Engineer: The target is a fungal N-terminal domain-containing protein from Leotiomycetes.

Target sequence: MAELGVAGSAVGIISLGIQACQGLMQYYGSWKDAPRDVAQMCKSVRNLEETLKVLKVTIKDKGVATQAETGVQNSIDACSVSIDELQGELIRVREVKGDSIWSKVHGQGRRLLYPFRESTLLKLKGIVAEIRENLSLAVDVLHL

Starting minibinder: QLKKAKKTLAKAFRKFRKKNKKILRQLKKALKGAGGDDDKRDRYFRKARKKLRKARREFLRVFRRYKRARRAAQ

Modelled complex:
């Protein structure tokens, strides 16, 4: 269960984001015939993971020493909603298992399973973009 | 004056934190009411994200003004 507003250090929130990114890449990477737009979404997720890892290291080197309540922690706290949303989506996509990206037979023909729908992939890319905007703010605050 | 700009920035940080905490609290309550209804959950996250973007924009306006004041003082 995703915990909204997890009270914790900036490092803790970032670590949860890294875990969500890794889970998404692992889940989608387990499917042999995933469409090209899945690969594009996963590229965005990998880019976010890399950014989170760099920021985690940077905060450990600098951030705790400043200890301002208004600084980097506030920027990372703003990420926590979107990181929780990303975790929720990971849980939701993981419920779908099998060897085909298409639904089984139903009366209206085939539909893409939830994780492979364009709307789902756009949602994930939007969540990633929101996190990246808050991380950009955090980086700007660190360079004050 | 840079001293005034720093003071204004500090107030903006506190306001930003307060708004974020309120939005998180409201979202947590809404998600409890949604149960397992995925459509309601998606709507509540979208609403919270919109509010968080607004709060971020308000803060960024002050933050950018501070950066300009800092450059002018160098």
């Amino acid at each position: 269960m995703a915990e909204l507003g997890v009270a914790g250090s900036a490092v803790g929130i970032i670590s949860l984001g890294i875990q969500a990114c890794q889970g998404l890449m692992q889940y989608y990477g387990s499917w042999k015939d995933a469409p090209r737009d899945v690969a594009q979404m996963c590229k965005s997720v990998r880019n976010l993971e890399e950014t989170l890892k760099v920021l985690k290291v940077t905060i450990k080197d600098k951030g705790v020493a400043t200890q301002a309540e208004t600084g980097v922690q506030n920027s990372i706290d703003a990420c926590s909603v979107s990181i929780d949303e990303l975790q929720g989506e990971l849980i939701r996509v993981r419920e779908v298992k099998g060897d085909s990206i298409w639904s089984k037979v139903h009366g209206q023909g085939r539909r893409l399973l939830y994780p492979f729908r364009e709307s789902t992939l756009l949602k994930l890319k939007g969540i990633v973009a929101e996190i990246r905007e808050n991380l950009s703010l955090a980086v700007d605050v660190l360079h004050l | 004056q840079l001293k005034k700009a720093k003071k204004t920035l500090a107030k903006a940080f506190r306001k930003f934190r307060k708004k974020n905490k309120k939005i998180l609290r409201q979202l947590k309550k809404a998600l409890k009411g949604a149960g397992g209804d995925d459509d309601k959950r998606d709507r509540y996250f979208r609403k919270a994200r919109k509010k968080l973007r607004k709060a971020r924009r308000e803060f960024l306006r002050v933050f950018r003004r501070y950066k300009r004041a800092r450059r002018a003082a160098q």

Analyst: None of these binders has been made or tested; all structures and binding effects are predictions.

Engineer: Binder F59 rests on target L137, and Y66 on target L144. How do F59→Y and Y66→F change predicted affinity?

Analyst: They probably lower it sharply, so the starting design remains our reference. No reliable bound arrangement emerges. Burying a hydroxyl against L137 may be costly, but the changes aren't separated.

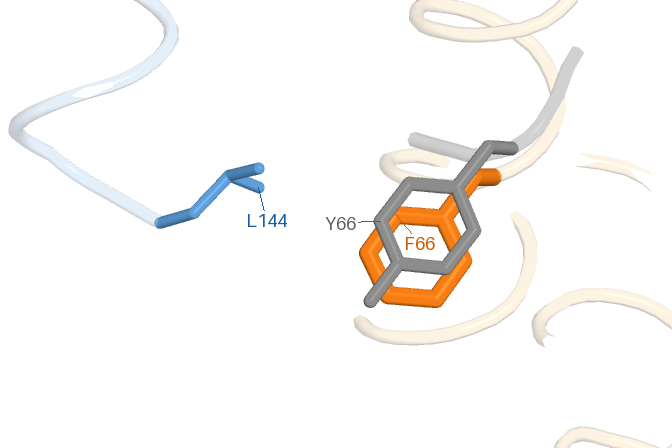
Y66→F beside target L144, with the old side chain gray, the new one orange and target residues blue. Only one of the repeated predictions is pictured each time, with dashes for its possible hydrogen bonds; the text goes by what most predictions agree on, which may be fewer bonds.

Engineer: Binder F45 contacts target V81 and E85, while F63 covers target L137, D140, V141 and L144. Would F45→A with F63→L hurt the modelled grip?

Analyst: No, it is predicted to improve, and this variant becomes the reference. A45 only grazes V81, and L63 keeps just L144. Binder N20 gains a hydrogen bond to target N74, which may help, though the contacts don't clearly explain the gain.

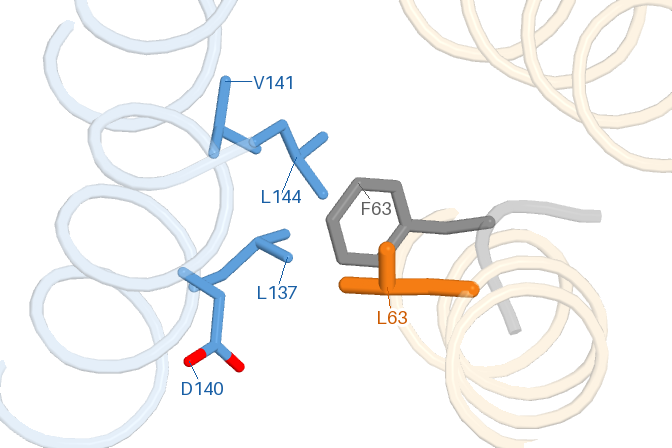
F63→L beside target L137, D140, V141 and L144.

Engineer: Binder R41 lies against target M1, and A45 grazes target V81. Would R41→M with A45→W be expected to mature affinity?

Analyst: No, predicted affinity erodes badly, and the reference stands. The binder can't be placed with confidence. Tryptophan may be too bulky here, or losing a positive charge near the target's acidic residues may hurt.

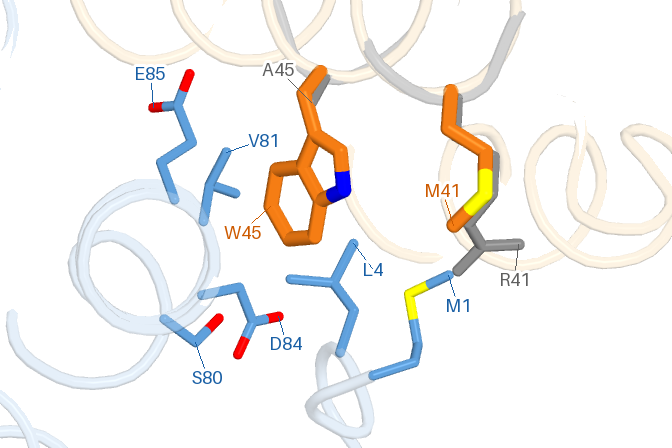
A45→W and R41→M overlaid on the reference pose, with target M1, L4, S80, V81, D84 and E85.

Engineer: Binder L27 touches target L4. What does L27→W alone do to predicted affinity?

Analyst: It probably raises it greatly, giving a new reference. W27 lies across target S80, V81 and D84, where its broad ring plausibly covers helix surface that leucine can't. Binder F13 also picks up target V141 and L144.

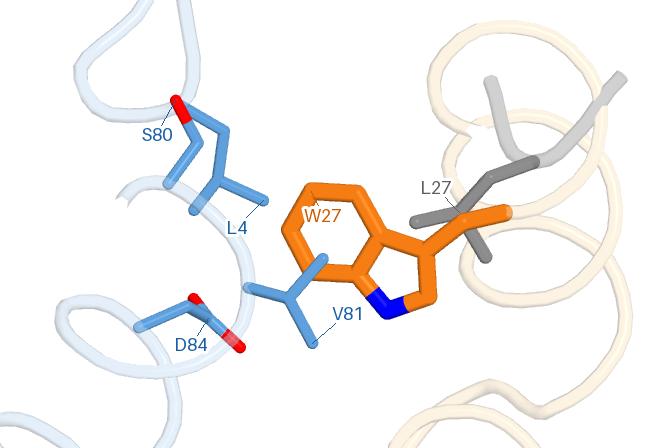
L27→W with target L4, S80, V81 and D84.

Engineer: Binder F16 sits on target L137, and A48 on target V81. Would F16→Q with A48→Y loosen the modelled hold?

Analyst: Yes, predicted binding weakens, so neither is kept. Q16 only brushes target N74 and L137, Y48 finds no lasting partner, and binder N20 loses N74. Tyrosine may not fit where alanine does, although its effect isn't isolated.

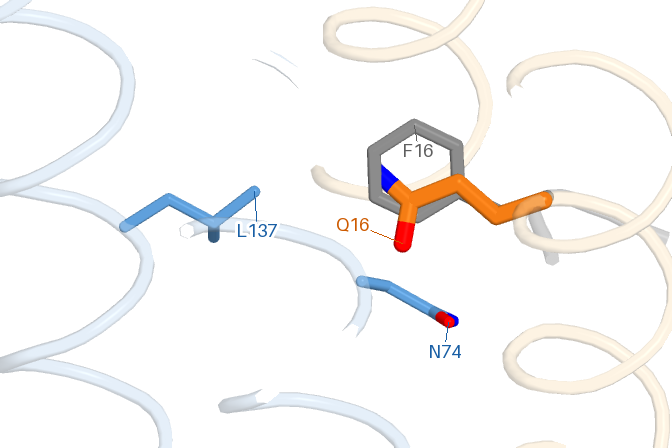
F16→Q near target N74 and L137.

Engineer: Binder N20 hydrogen-bonds to target N74, and R53 forms a salt bridge with target E130. Do N20→Q and R53→K mature affinity in the predictions?

Analyst: No, computed affinity falls, and the reference stays. Q20 touches N74 without the hydrogen bond, and K53 hardly reaches E130. These polar contacts seem to depend on side-chain length and shape, which even conservative changes alter.

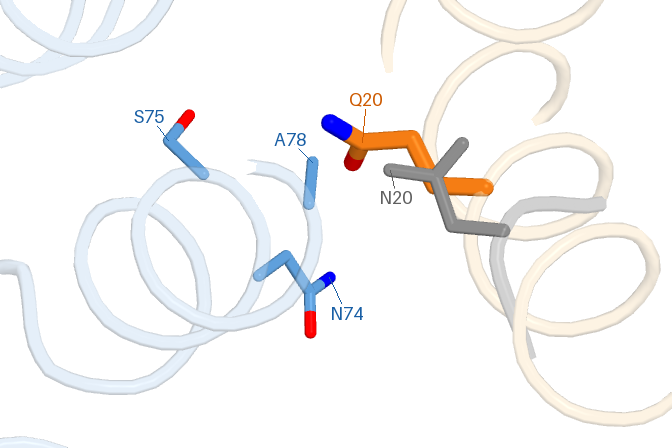
N20→Q beside target N74, S75 and A78.

Engineer: Binder W27 spans target S80, V81 and D84. How does W27→M affect predicted affinity?

Analyst: It probably drops steeply, so W27 stays. M27 touches target L4 and V81, and binder R41 loses its salt bridge to target D84. A flexible hydrophobic chain apparently can't replace the broad ring.

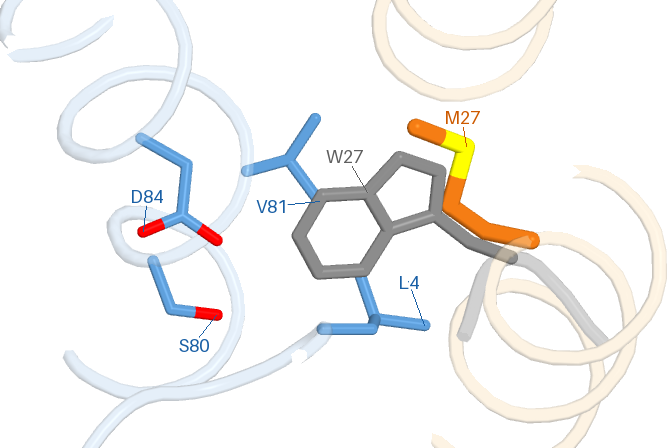
W27→M with target L4, S80, V81 and D84.

Engineer: Binder F13 contacts target G71, V141 and L144, while N20 bonds to target N74. Would F13→Y with N20→S hurt the predicted grip?

Analyst: Yes, binding is expected to be much weaker, and both are dropped. Y13 leaves V141 and L144, meeting target T70 and hydrogen-bonding to the G71 backbone. S20 has no stable contact, perhaps because serine is too short to reach N74.

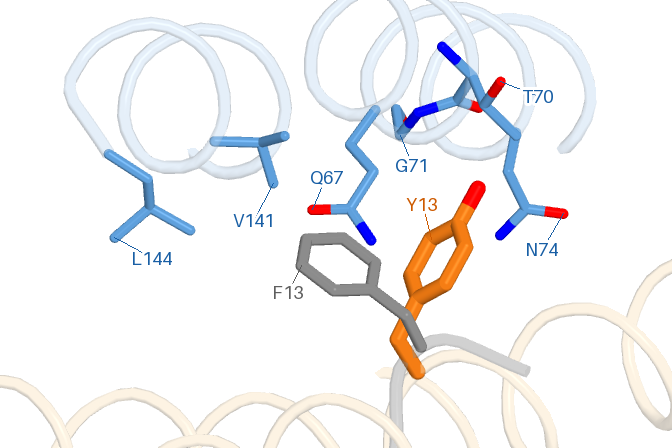
F13→Y among target Q67, T70, G71, N74, V141 and L144.

Engineer: Binder A10 has no consistent partner, and L24 leans on target D77. Would A10→I with L24→K count as predicted affinity maturation?

Analyst: No, modelled affinity erodes heavily, leaving the reference in place. I10 reaches target Q67 and K24 hydrogen-bonds to target S80, but binder N20 loses its bond to target N74. The new contacts may come at the expense of the first helix's fit.

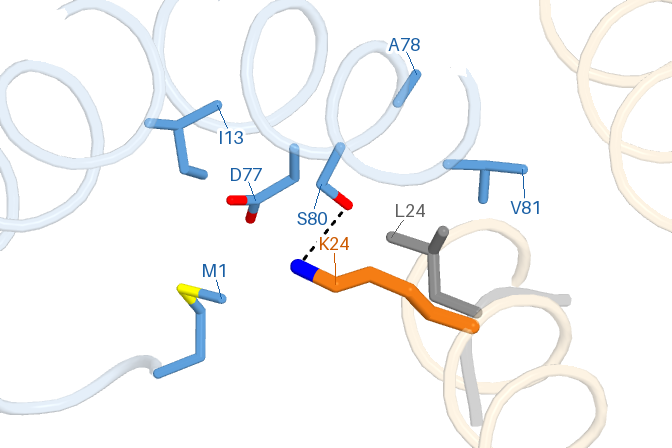
L24→K with target residues including D77, A78, S80 and V81.

Engineer: Binder R56 pairs with target E130, hydrogen-bonds to N134 and touches E133 and L137. Binder K67 pairs with target D140. How do R56→T and K67→M change predicted affinity?

Analyst: They probably lower it greatly, so neither carries forward. There is no dependable model of the complex. Removing positive charges that face acidic target residues is a likely cause.

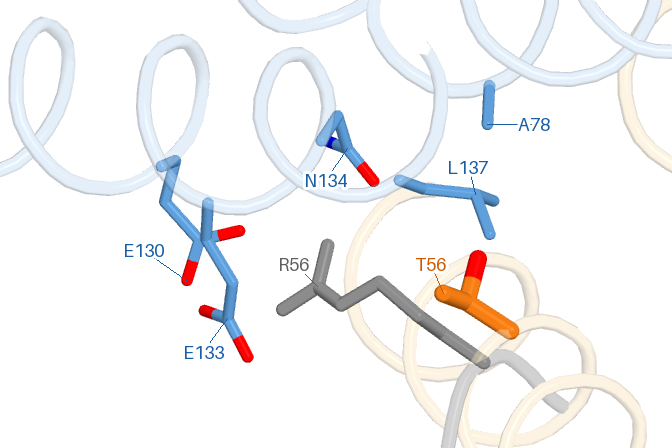
R56→T with target A78, E130, E133, N134 and L137.

Engineer: Binder R53 and R56 both form salt bridges with target E130. Would R53→H with R56→H weaken modelled binding?

Analyst: Yes, the predicted loss is large, and the arginines stay. H53 hydrogen-bonds to E130, and H56 keeps target N134 and L137, but both salt bridges vanish. Shorter and mostly neutral, histidine seems a poor match for this acidic patch.

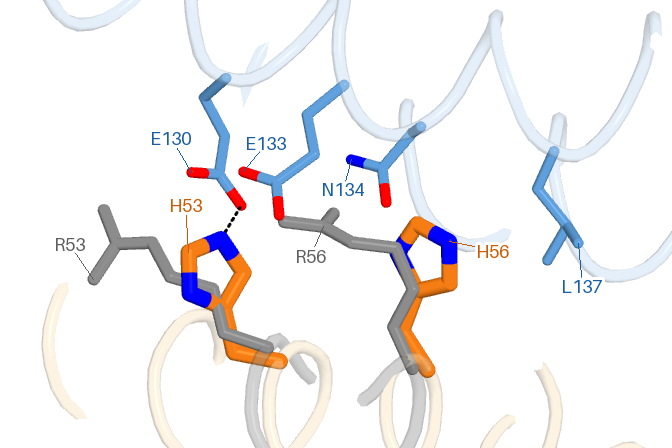
R53→H and R56→H facing target E130, E133, N134 and L137.

Engineer: Binder F13 rests against target G71, V141 and L144, and F16 against target L137. Would F13→T with F16→Q be expected to mature affinity?

Analyst: Yes, predicted affinity rises, making this the reference. T13 touches target T70 and has a backbone hydrogen bond with target N74. Q16 also bonds to N74, binder N20 switches to that residue's backbone, and binder F59 gains target V141. This polar network may account for the gain. Since F16→Q also appears in the losing A48→Y variant, its value may depend on its neighbors.

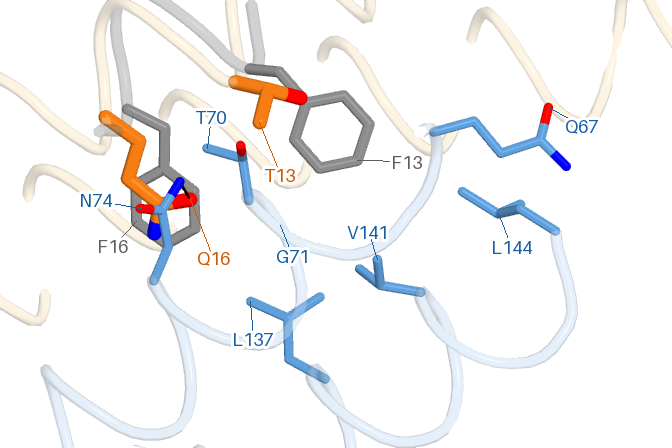
F13→T and F16→Q with target residues including T70, N74, L137 and V141.

Engineer: Binder D38 forms a salt bridge with target R92, and L63 touches target L144. What do D38→R and L63→F do to predicted affinity?

Analyst: They probably leave it about unchanged, so the reference holds. R38 pairs with target E95 but sits near the like-charged R92, while F63 regains target L137, D140 and V141. Gains and costs may cancel.

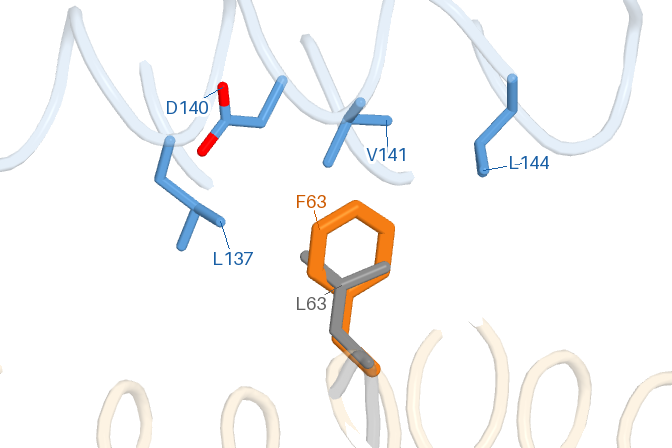
L63→F beside target L137, D140, V141 and L144.

Engineer: Binder R17 contacts target T70, and L52 nestles against target A78 and V81. Would R17→K with L52→R hurt the modelled grip?

Analyst: Yes, predicted binding weakens severely, and both are discarded. K17 only skims target T70 and N74. R52 keeps V81 and pairs with target E130, yet binder N20 and L24 lose contacts, and W27 loses target D84. A long, charged residue in that hydrophobic spot may unsettle the surrounding fit.

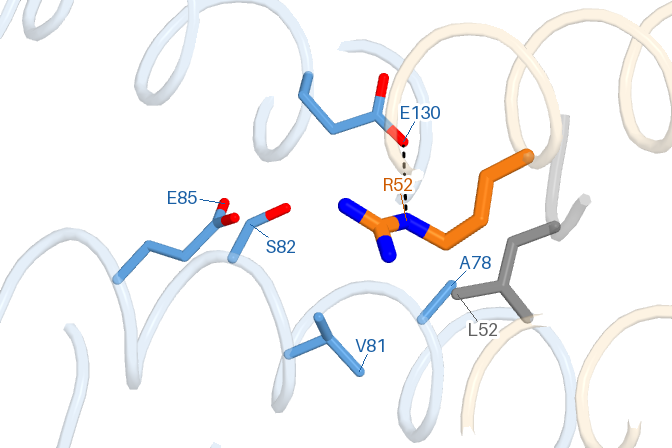
L52→R among target A78, V81, S82, E85 and E130.

Engineer: Binder N20 bonds to the backbone of target N74, and R53 pairs with target E130. Is N20→D with R53→F predicted to be affinity-maturing?

Analyst: No, expected affinity erodes sharply, and the reference remains. The binder's placement is too uncertain to read contacts. Phenylalanine can't form the salt bridge, and aspartate lacks asparagine's side-chain hydrogen-bond donor, so either could be responsible.

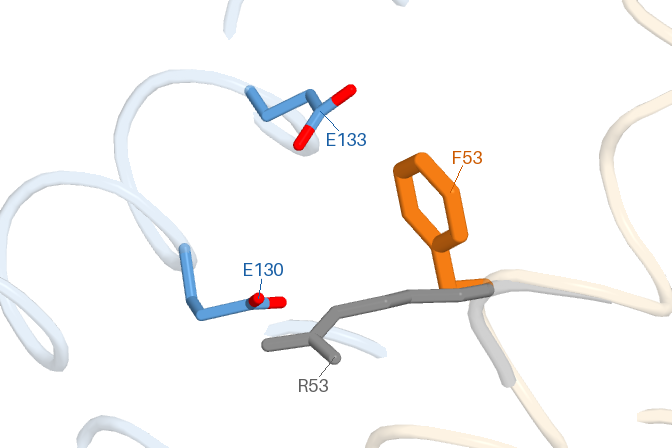
R53→F near target E130 and E133.

Engineer: Binder K28 makes no persistent contact, and A45 touches target E85. How do K28→R and A45→F change predicted affinity?

Analyst: Probably very little, and neither is adopted. R28 stays unengaged. F45 covers target V81, S82 and E85, but binder R49 loses its salt bridge with E85, possibly offsetting the added packing.

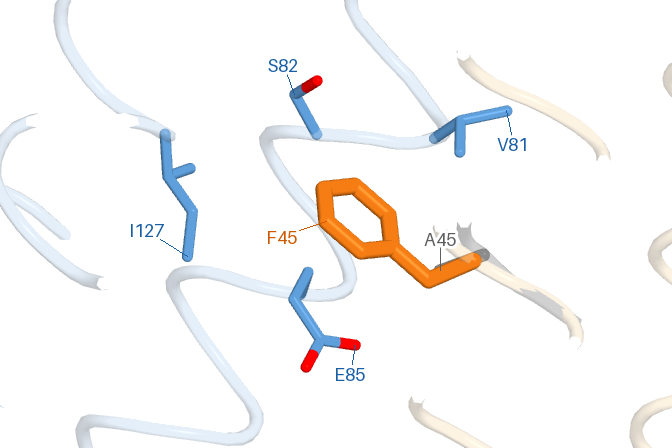
A45→F with target V81, S82, E85 and I127.

Engineer: Binder A48 sits against target V81. Would A48→S weaken the modelled hold?

Analyst: No, binding is predicted to hold steady, and the reference keeps alanine. S48 still touches V81, suggesting that a small side chain fits with or without a hydroxyl.

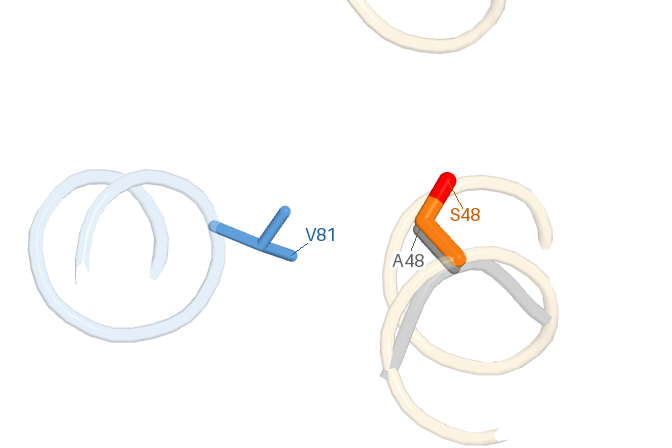
A48→S beside target V81.

Engineer: Binder D38 pairs with target R92, and K67 with target D140. Would D38→L with K67→L mature predicted affinity?

Analyst: No, computed affinity stays roughly flat, so the reference is unchanged. L38 lies against target I91 and R92, with a backbone hydrogen bond to the latter, while L67 grazes target L144. Binder D39 takes over the R92 salt bridge, perhaps compensating. K67's charge looks dispensable, which points toward R56 in the earlier R56→T and K67→M loss.

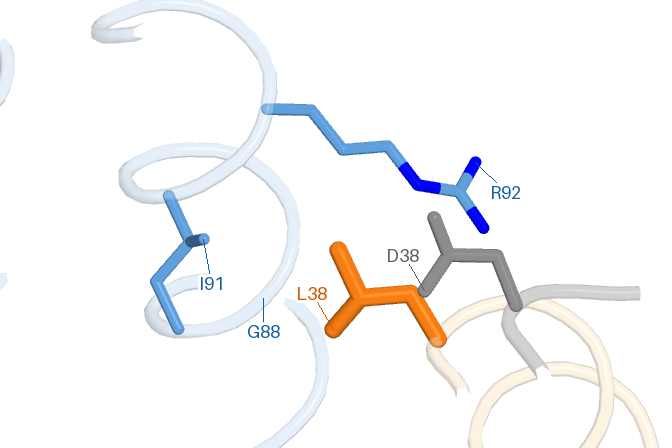
D38→L with target G88, I91 and R92.

Engineer: Which design comes out best overall?

Analyst: The one carrying F13→T, F16→Q, L27→W, F45→A and F63→L. It is predicted to bind far better than the start, with a confidently modelled interface.

Final sequence: QLKKAKKTLAKATRKQRKKNKKILRQWKKALKGAGGDDDKRDRYARKARKKLRKARREFLRVLRRYKRARRAAQ

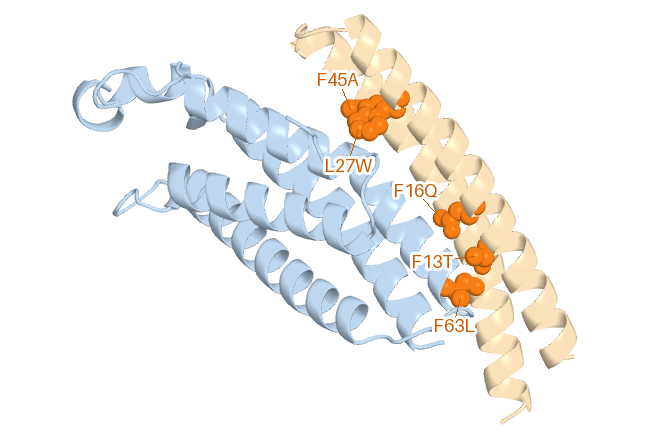
The final complex, with the target pale blue, the binder pale orange and side chains that differ from the start as orange spheres.

Engineer: What does this target want from a binder?

Analyst: The predictions most clearly favor tryptophan at binder position 27, over target S80, V81 and D84. They also favor arginines at 53 and 56 facing target E130, and binder T13, Q16 and N20 around target N74, though that evidence comes from paired changes. Binder L24 and L52, a small residue at 48, and F59 and Y66 supply packing that appears worth keeping.

Binder positions 38, 45, 63 and 67 look more forgiving, although the variant with tryptophan at 45 fares badly. The predictions argue against replacing those arginines or N20, putting positive charges at 24 or 52, and assuming that extra contacts alone make a better design.